Mutations in a minibinder designed against a U-box protein

The target is a U-box domain-containing protein from Pentapetalae.

Target sequence: MDDIEVPTYFICPISLQIMKDPVTAATGITYDRESIEHWLLTCKNTTCPVTQQPLPPDSDLTPNHTLRRLIQAWCIDNASLGVDRIPIDPETFPRQIPFL

Starting binder sequence: GRLRPILRRLQIRGPNITYRELRRHGFRSAEEFKREYRRALARESRTVRNNPAALEFNEARLDRWIEQGKIRFEEQ

All structures and effects described here are computed predictions, and none rests on a binding measurement.

Variant 1. Carrying threonine 47 to isoleucine, in helix 4, the binder is predicted to bind worse than the template (the best design so far, here the starting one). Thr47 rests against target Pro49, whereas the larger, nonpolar isoleucine meets target Pro13, and the pose shifts. Binder residues 11 to 13 find new hydrogen bonds, but Leu10 and Asn50 lose their backbone bonds to target Gln17 and Gln52. The rearrangement may cost more than it returns.

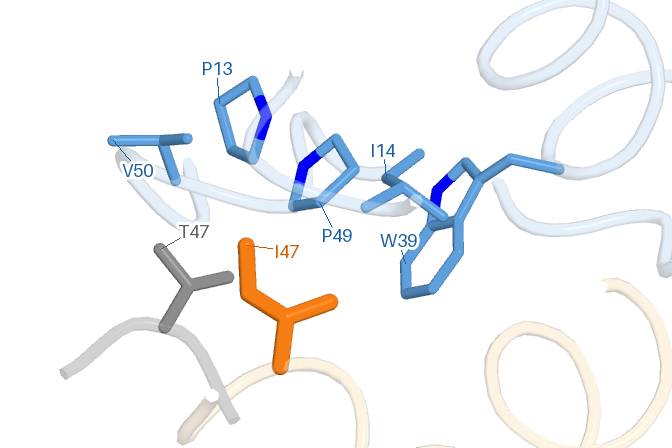
Threonine 47 to isoleucine near target Pro13, Pro49 and Val50, with the old side chain gray, the new one orange and target residues blue. Dashes in these pictures mark polar contacts in a single prediction; the text goes by what most predictions agree on, which may be fewer bonds.

Variant 2. For leucine 41 to serine, in helix 3, with serine 45 to threonine, in the following loop, predicted binding is sharply down. Both original residues lie against target Leu16, and the variant has no reliable docked arrangement. Replacing leucine with a small polar residue may remove hydrophobic cover or loosen the fold, but the two mutations cannot be separated.

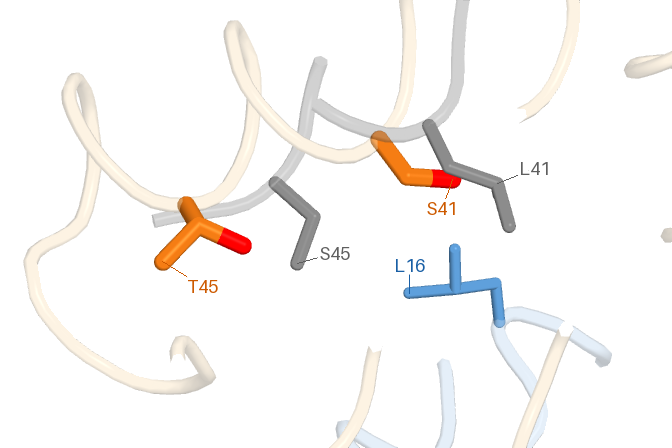
Leucine 41 to serine and serine 45 to threonine, with target Leu16.

Variant 3. With alanine 54 to leucine and asparagine 58 to histidine, both in helix 5, the predicted consequence for complex formation is a gain. Ala54 touches only target Trp39, while leucine also reaches Ile14. His58 preserves the asparagine's hydrogen bond to the backbone of target Ile14 and adds packing against Ser15 and Leu16. Fuller coverage of this largely hydrophobic surface plausibly outweighs binder Phe57 losing touch with target Ser35 and Trp39. Both mutations enter the template.

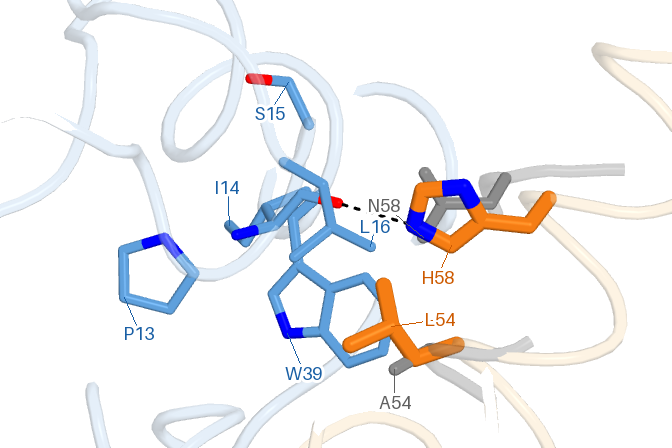
Alanine 54 to leucine and asparagine 58 to histidine, with target Ile14, Ser15, Leu16 and Trp39.

Variant 4. Changing asparagine 51 to aspartate, in the loop before helix 5, and arginine 61 to glutamate, within that helix, makes predicted binding much weaker. Asn51 and Arg61 hydrogen-bond to the backbone of target Pro49 and Ser15, respectively. Carboxylates cannot donate to backbone carbonyls, which probably explains why both bonds vanish, although Glu61 finds target His38 instead. Binder Leu10 and Asn50 also lose their backbone bonds.

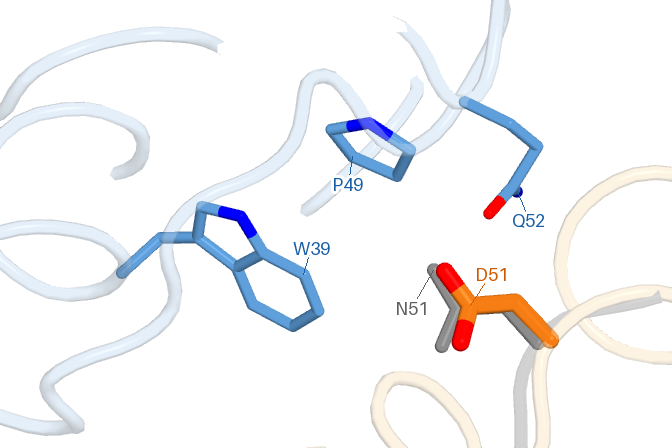
Asparagine 51 to aspartate, with target Trp39, Pro49 and Gln52.

Variant 5. Leucine 3 to methionine, in helix 1, with lysine 70 to glutamate, in a loop, compares favorably with the template in predicted binding. Neither position has a stable contact with the target before or after. Elsewhere, binder Ile12 gains backbone hydrogen bonds with target Asp84 and Arg85, and Arg13 settles against Asp84. Any effect appears indirect, and the contacts do not reveal which mutation is responsible. Both are carried forward.

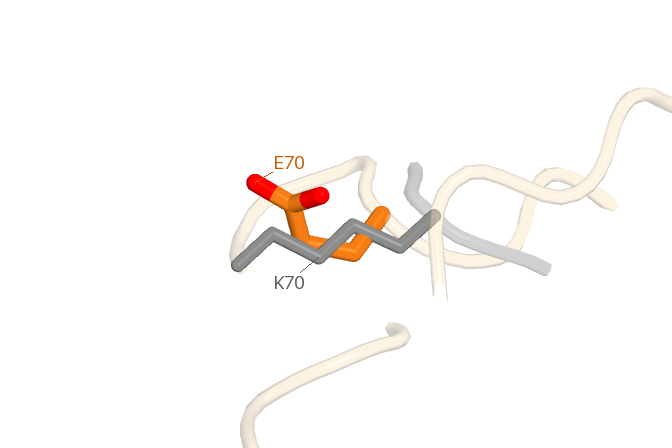
Lysine 70 to glutamate, with no target residue near enough to be drawn.

Variant 6. Carrying isoleucine 12 to valine, in helix 1, and tryptophan 65 to threonine, in helix 5, the binder is expected to bind far worse. Ile12 sits against target Val83 and pairs with the backbone of Asp84 and Arg85, but Val12 makes only glancing contacts in a shifted pose. Trp65 merely grazes target Gln17, and threonine has no lasting contact. Removing so large a ring could nonetheless disturb the binder's own packing.

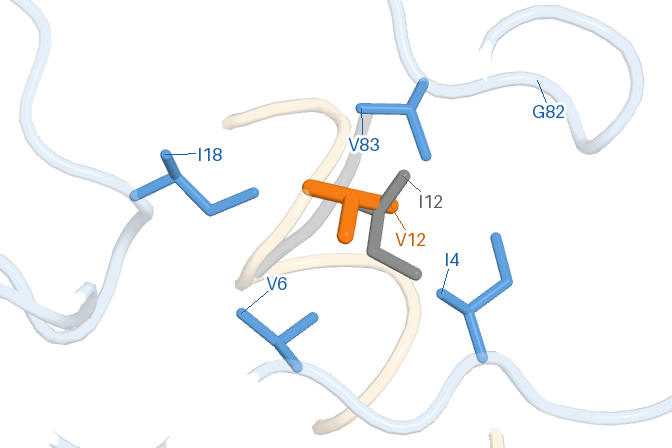
Isoleucine 12 to valine, with target Val6, Ile18 and Val83.

Variant 7. For phenylalanine 57 to tryptophan, in helix 5, predicted binding is up. Phenylalanine contacts target Ile14 and His38. Tryptophan keeps both, extends to Ser15 and Trp39, and hydrogen-bonds to His38. The larger indole, with its NH donor, seems well matched to a site that mixes aromatic and polar groups. This single mutation joins the template.

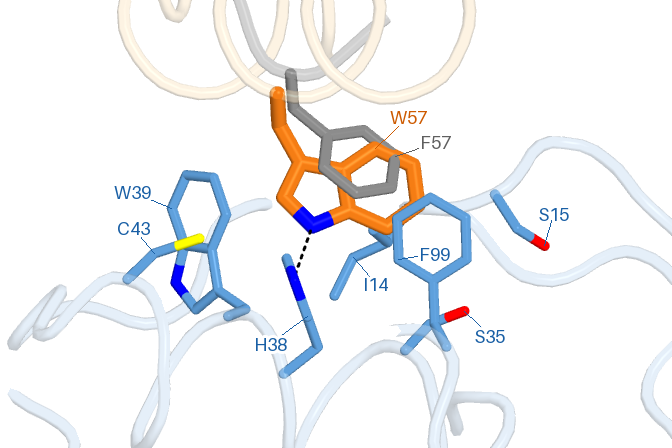
Phenylalanine 57 to tryptophan, with target Ile14, Ser15, His38 and Trp39.

Variant 8. With glutamate 21 to leucine, in helix 2, and tryptophan 57 back to phenylalanine, the modelled result is a loss in binding. Position 21 has no persistent target contact in either form. Phe57 gives up the hydrogen bond to target His38 and the packing against Ser15 and Trp39, while binder Ile12 loses its backbone pairing. Given variant 7, the reversion is the likelier cause.

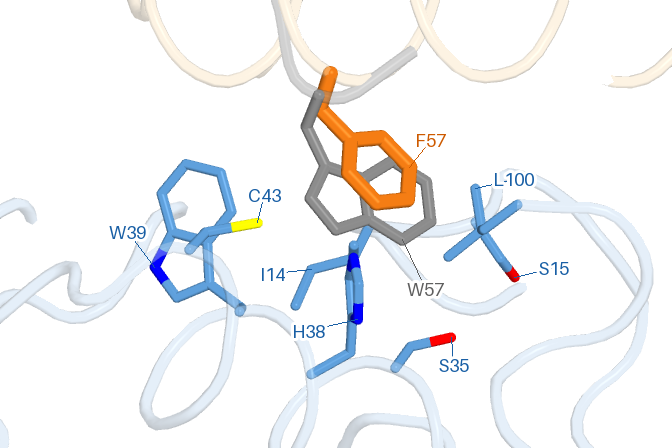
Tryptophan 57 to phenylalanine, with target Ile14, Ser15, His38 and Trp39.

Variant 9. Changing proline 5 to histidine, in helix 1, and leucine 54 to isoleucine makes computed binding weaker. Neither residue at position 5 engages the target steadily. Ile54 retains target Trp39 but trades Ile14 for Pro49, and binder Trp57 no longer packs against target His38. Branching nearer the backbone may fit this site less well, though an effect of removing the proline is not excluded.

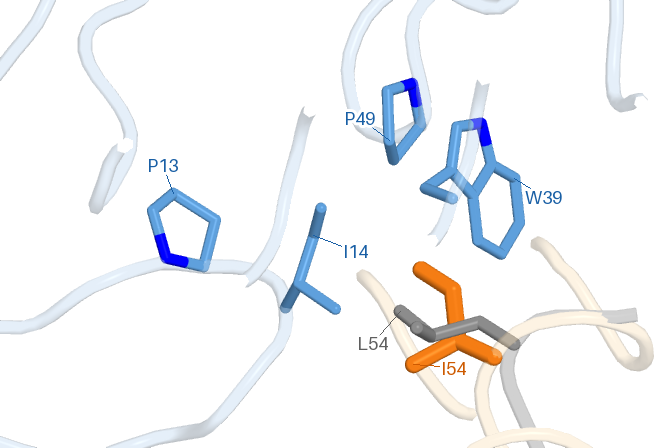
Leucine 54 to isoleucine, with target Ile14, Trp39 and Pro49.

Variant 10. Isoleucine 12 to phenylalanine with leucine 54 to phenylalanine falls far below the template in predicted binding. Phe12 keeps target Val83 and the backbone pairing, exchanging Met1 and Ile18 for Ile4, Val6 and Gly82. Phe54 still touches target Ile14 and Trp39, but nearby binder residues Ser45, Thr47 and Asn51 lose their contacts with target Leu16, Val50 and Pro49. The ring at 54 may be too bulky to let this region seat.

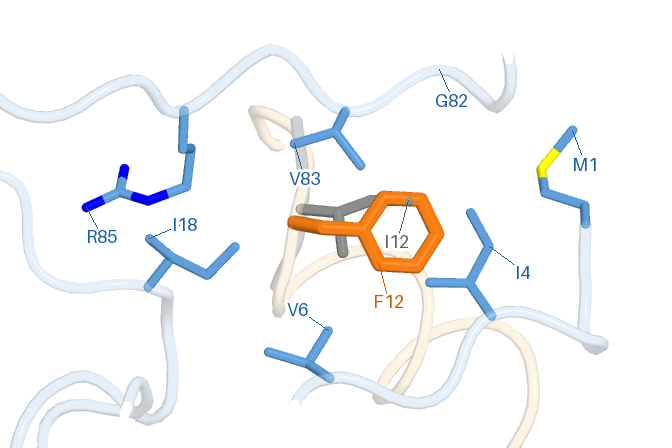
Isoleucine 12 to phenylalanine, with target Ile4, Val6, Gly82 and Val83.

Variant 11. Carrying glycine 14 to valine, in the loop after helix 1, and alanine 53 to leucine, in helix 5, the binder is predicted to bind much like the template. Position 14 only brushes the target either way, and Leu53 meets the same target Trp39 as alanine, so the added bulk finds no new partner. Binder Arg13 gains a backbone bond to target Gln17, while Arg8 and Ile12 lose bonds. The template is retained.

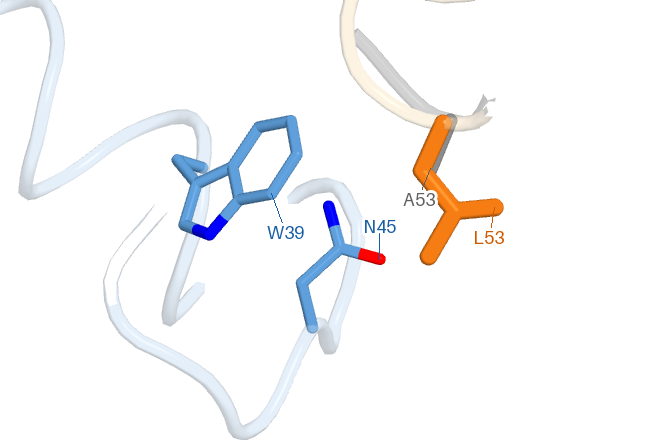
Alanine 53 to leucine, with target Trp39 and Asn45.

Variant 12. For glutamine 11 to phenylalanine, in helix 1, with leucine 54 to asparagine, expected binding is steeply down. Gln11 lies against target Val6 and Ile11 and pairs with the backbone of Ile18. Phe11 contacts Leu16 instead, and neighboring binder Ile12 loses its backbone bonds. Asn54 hydrogen-bonds to the backbone of target Ile14 and still touches Trp39, but places a polar amide on a hydrophobic patch. Either change could be costly.

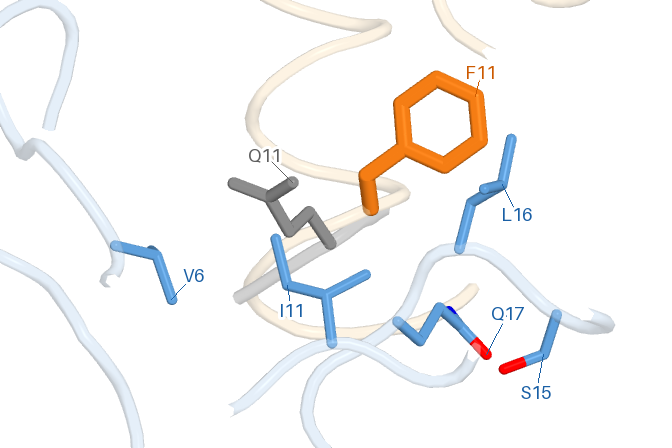
Glutamine 11 to phenylalanine, with target Val6, Ile11 and Leu16.

Variant 13. With arginine 13 to glutamate, in helix 1, and arginine 61 to tyrosine, the predicted effect on complex formation is a large loss. Arg13 rests against target Gly82 and Asp84, whereas glutamate hardly makes contact, perhaps repelled by the aspartate. Tyr61 meets target Ile97 and lacks the arginine's hydrogen bonds to Ser15 and Gln17. The backbone bonds of binder Leu10 and Ile12 disappear too.

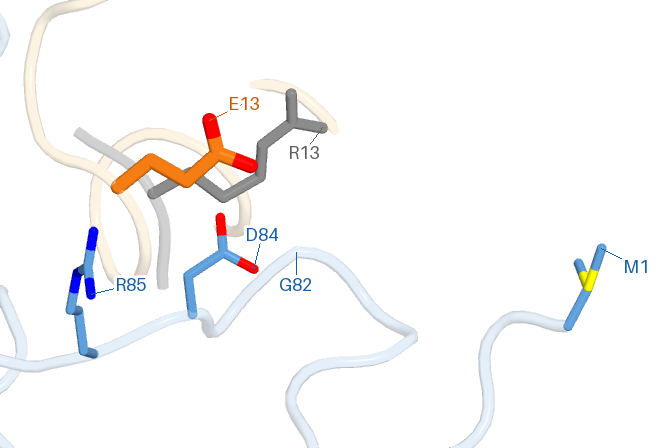
Arginine 13 to glutamate, with target Gly82, Asp84 and Arg85.

Variant 14. Changing leucine 10 to glutamine, in helix 1, and leucine 41 to alanine makes modelled binding much weaker. The pose moves, and position 10 loses its backbone bond to target Gln17, only grazing Ile86. Position 41 has marginal contact with target Leu16 before and after. Since neither leucine side chain packs substantially on the target in this template, they may matter for holding the binder in shape.

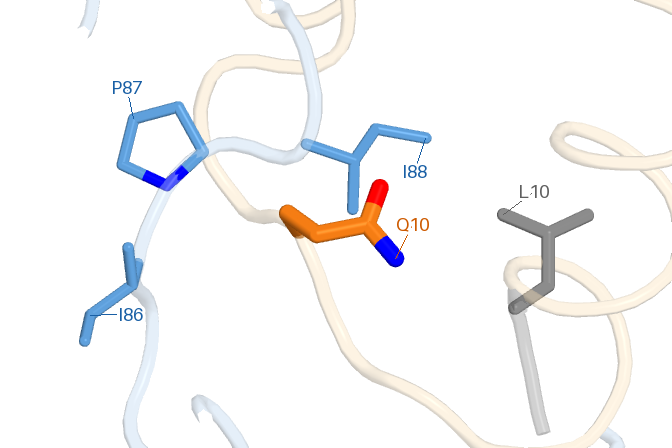
Leucine 10 to glutamine, with the old binder superposed on the new pose near target Ile86, Pro87 and Ile88.

Variant 15. Arginine 61 to lysine is predicted to bind less well than the template. Arginine packs against target Ser15 and hydrogen-bonds to its backbone and to Gln17, while lysine holds no stable contact. Because the positive charge is preserved, the site appears to depend on the reach and multiple donors of the guanidinium group.

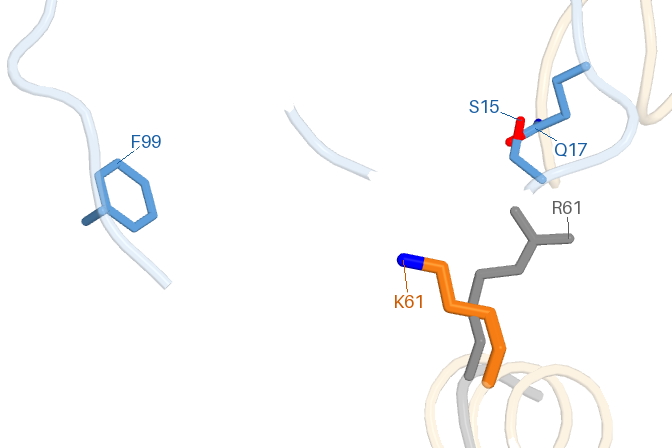
Arginine 61 to lysine, with target Ser15, Gln17 and Phe99.

Variant 16. Carrying arginine 61 to tryptophan, the binder is predicted to bind far worse. The indole replaces none of the arginine's contacts with target Ser15 and Gln17. Binder Leu10 also loses its bond to Gln17, although Arg8 gains packing against target Ile4. A rigid aromatic group seems poorly suited to bridging these polar partners.

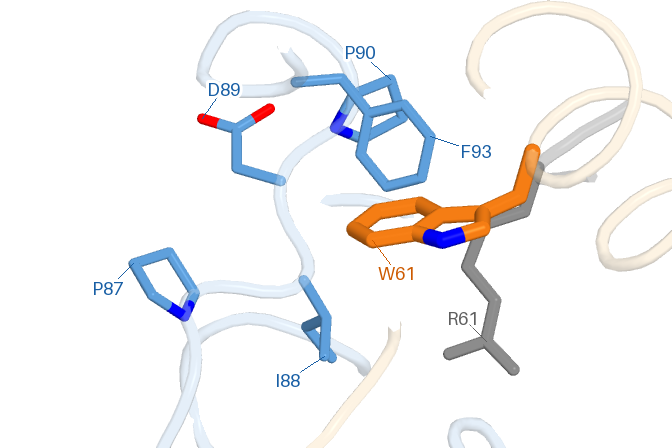
Arginine 61 to tryptophan, with the old binder superposed on the new pose near target Pro87, Ile88, Asp89, Pro90 and Phe93.

Variant 17. For arginine 9 to leucine, in helix 1, with isoleucine 12 to valine, computed binding is essentially flat. Leu9 touches target Met1 as arginine does. Val12 loses Met1 but keeps Ile18, Val83 and the backbone pairing. Valine is therefore tolerated here, which points toward Trp65 as the source of the loss in variant 6, although the backgrounds differ. The template is unchanged.

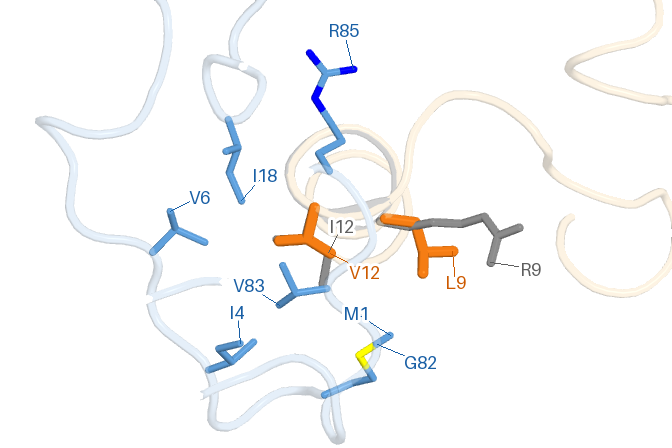
Arginine 9 to leucine and isoleucine 12 to valine, with target Met1, Ile18 and Val83.

Variant 18. With isoleucine 12 to phenylalanine and alanine 53 to methionine, the prediction shows no clear difference in binding. Phe12 again turns toward target Ile4, Val6 and Gly82, keeping Val83 and the backbone bond to Asp84 but not that to Arg85. Met53 adds target Asn45 to Trp39, and binder Arg8 loses its bond to target Ile4. This tolerance suggests that Phe54 is the main liability in variant 10. Neither mutation is adopted.

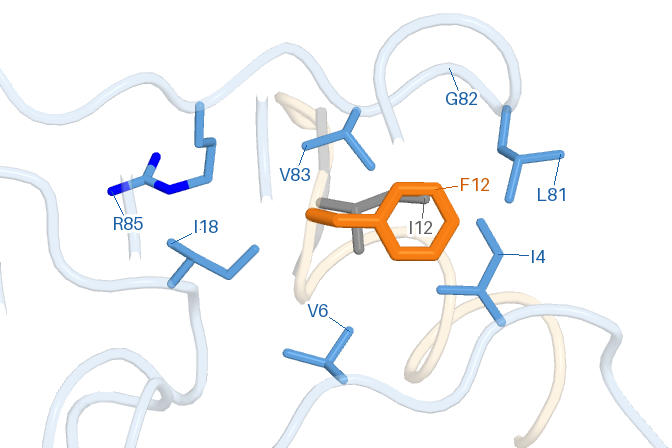
Isoleucine 12 to phenylalanine, with target Ile4, Val6, Gly82 and Val83.

Variant 19. Changing threonine 47 to proline and arginine 64 to valine, in helix 5, makes predicted binding little different. Thr47 lies against target Val50 in this template, and proline only skims Val50 and Pro13. Position 64 exchanges target Leu100 for Phe99, and binder Trp57 loses packing against target His38. The contacts at 47 and 64 appear peripheral, and the template stands.

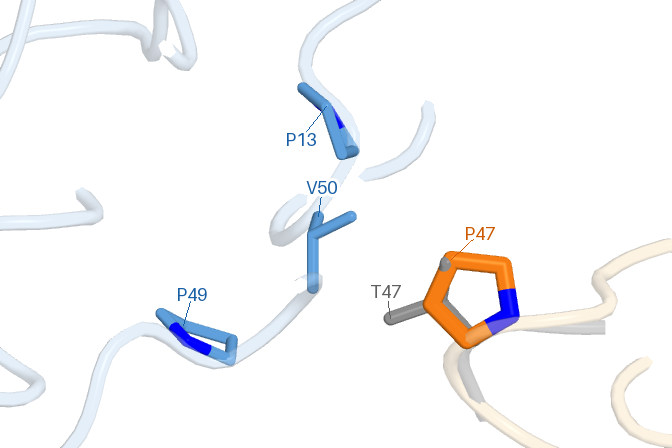
Threonine 47 to proline, with target Pro13, Pro49 and Val50.

The best design overall is variant 7, which combines Met3, Leu54, Trp57, His58 and Glu70. It is predicted to bind far better than the starting binder, with a confidently modelled interface.

Final binder sequence: GRMRPILRRLQIRGPNITYRELRRHGFRSAEEFKREYRRALARESRTVRNNPALLEWHEARLDRWIEQGEIRFEEQ

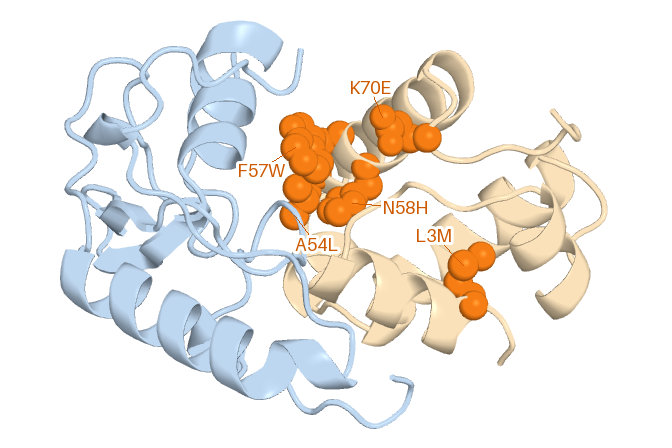
The final complex, with the target pale blue, the binder pale orange and side chains that differ from the start as orange spheres.

The predictions favor a binder whose helix 5 covers target Ile14 through Gln17, together with His38 and Trp39. Tryptophan at binder position 57, offering a broad ring and a hydrogen-bond donor, and arginine at 61, bridging target Ser15 and Gln17, have the clearest support from single mutations. Leucine at 54 and histidine at 58 are favored as a pair, supplying hydrophobic packing and a bond to the target backbone.

A second anchor is binder residues 8 to 13, which rely heavily on backbone hydrogen bonds to target Ile4, Gln17, Ile18, Asp84 and Arg85. Position 12 can accommodate hydrophobic side chains of several sizes, and Gln11 and Arg13 are best retained. Binder Asn50 and Asn51 add bonds to target Gln52 and Pro49. Met3 and Glu70 are favored together without an evident direct contact, while larger residues at 53 bring no predicted benefit in the pairs tried.

The predictions argue against lysine, glutamate or aromatic residues at 61, and against isoleucine at 47. On the less certain evidence of paired mutations, they also disfavor isoleucine, phenylalanine or asparagine at 54, acidic residues at 13 and 51, and smaller or more polar replacements for Leu10, Leu41 and Trp65, which may support the binder's fold.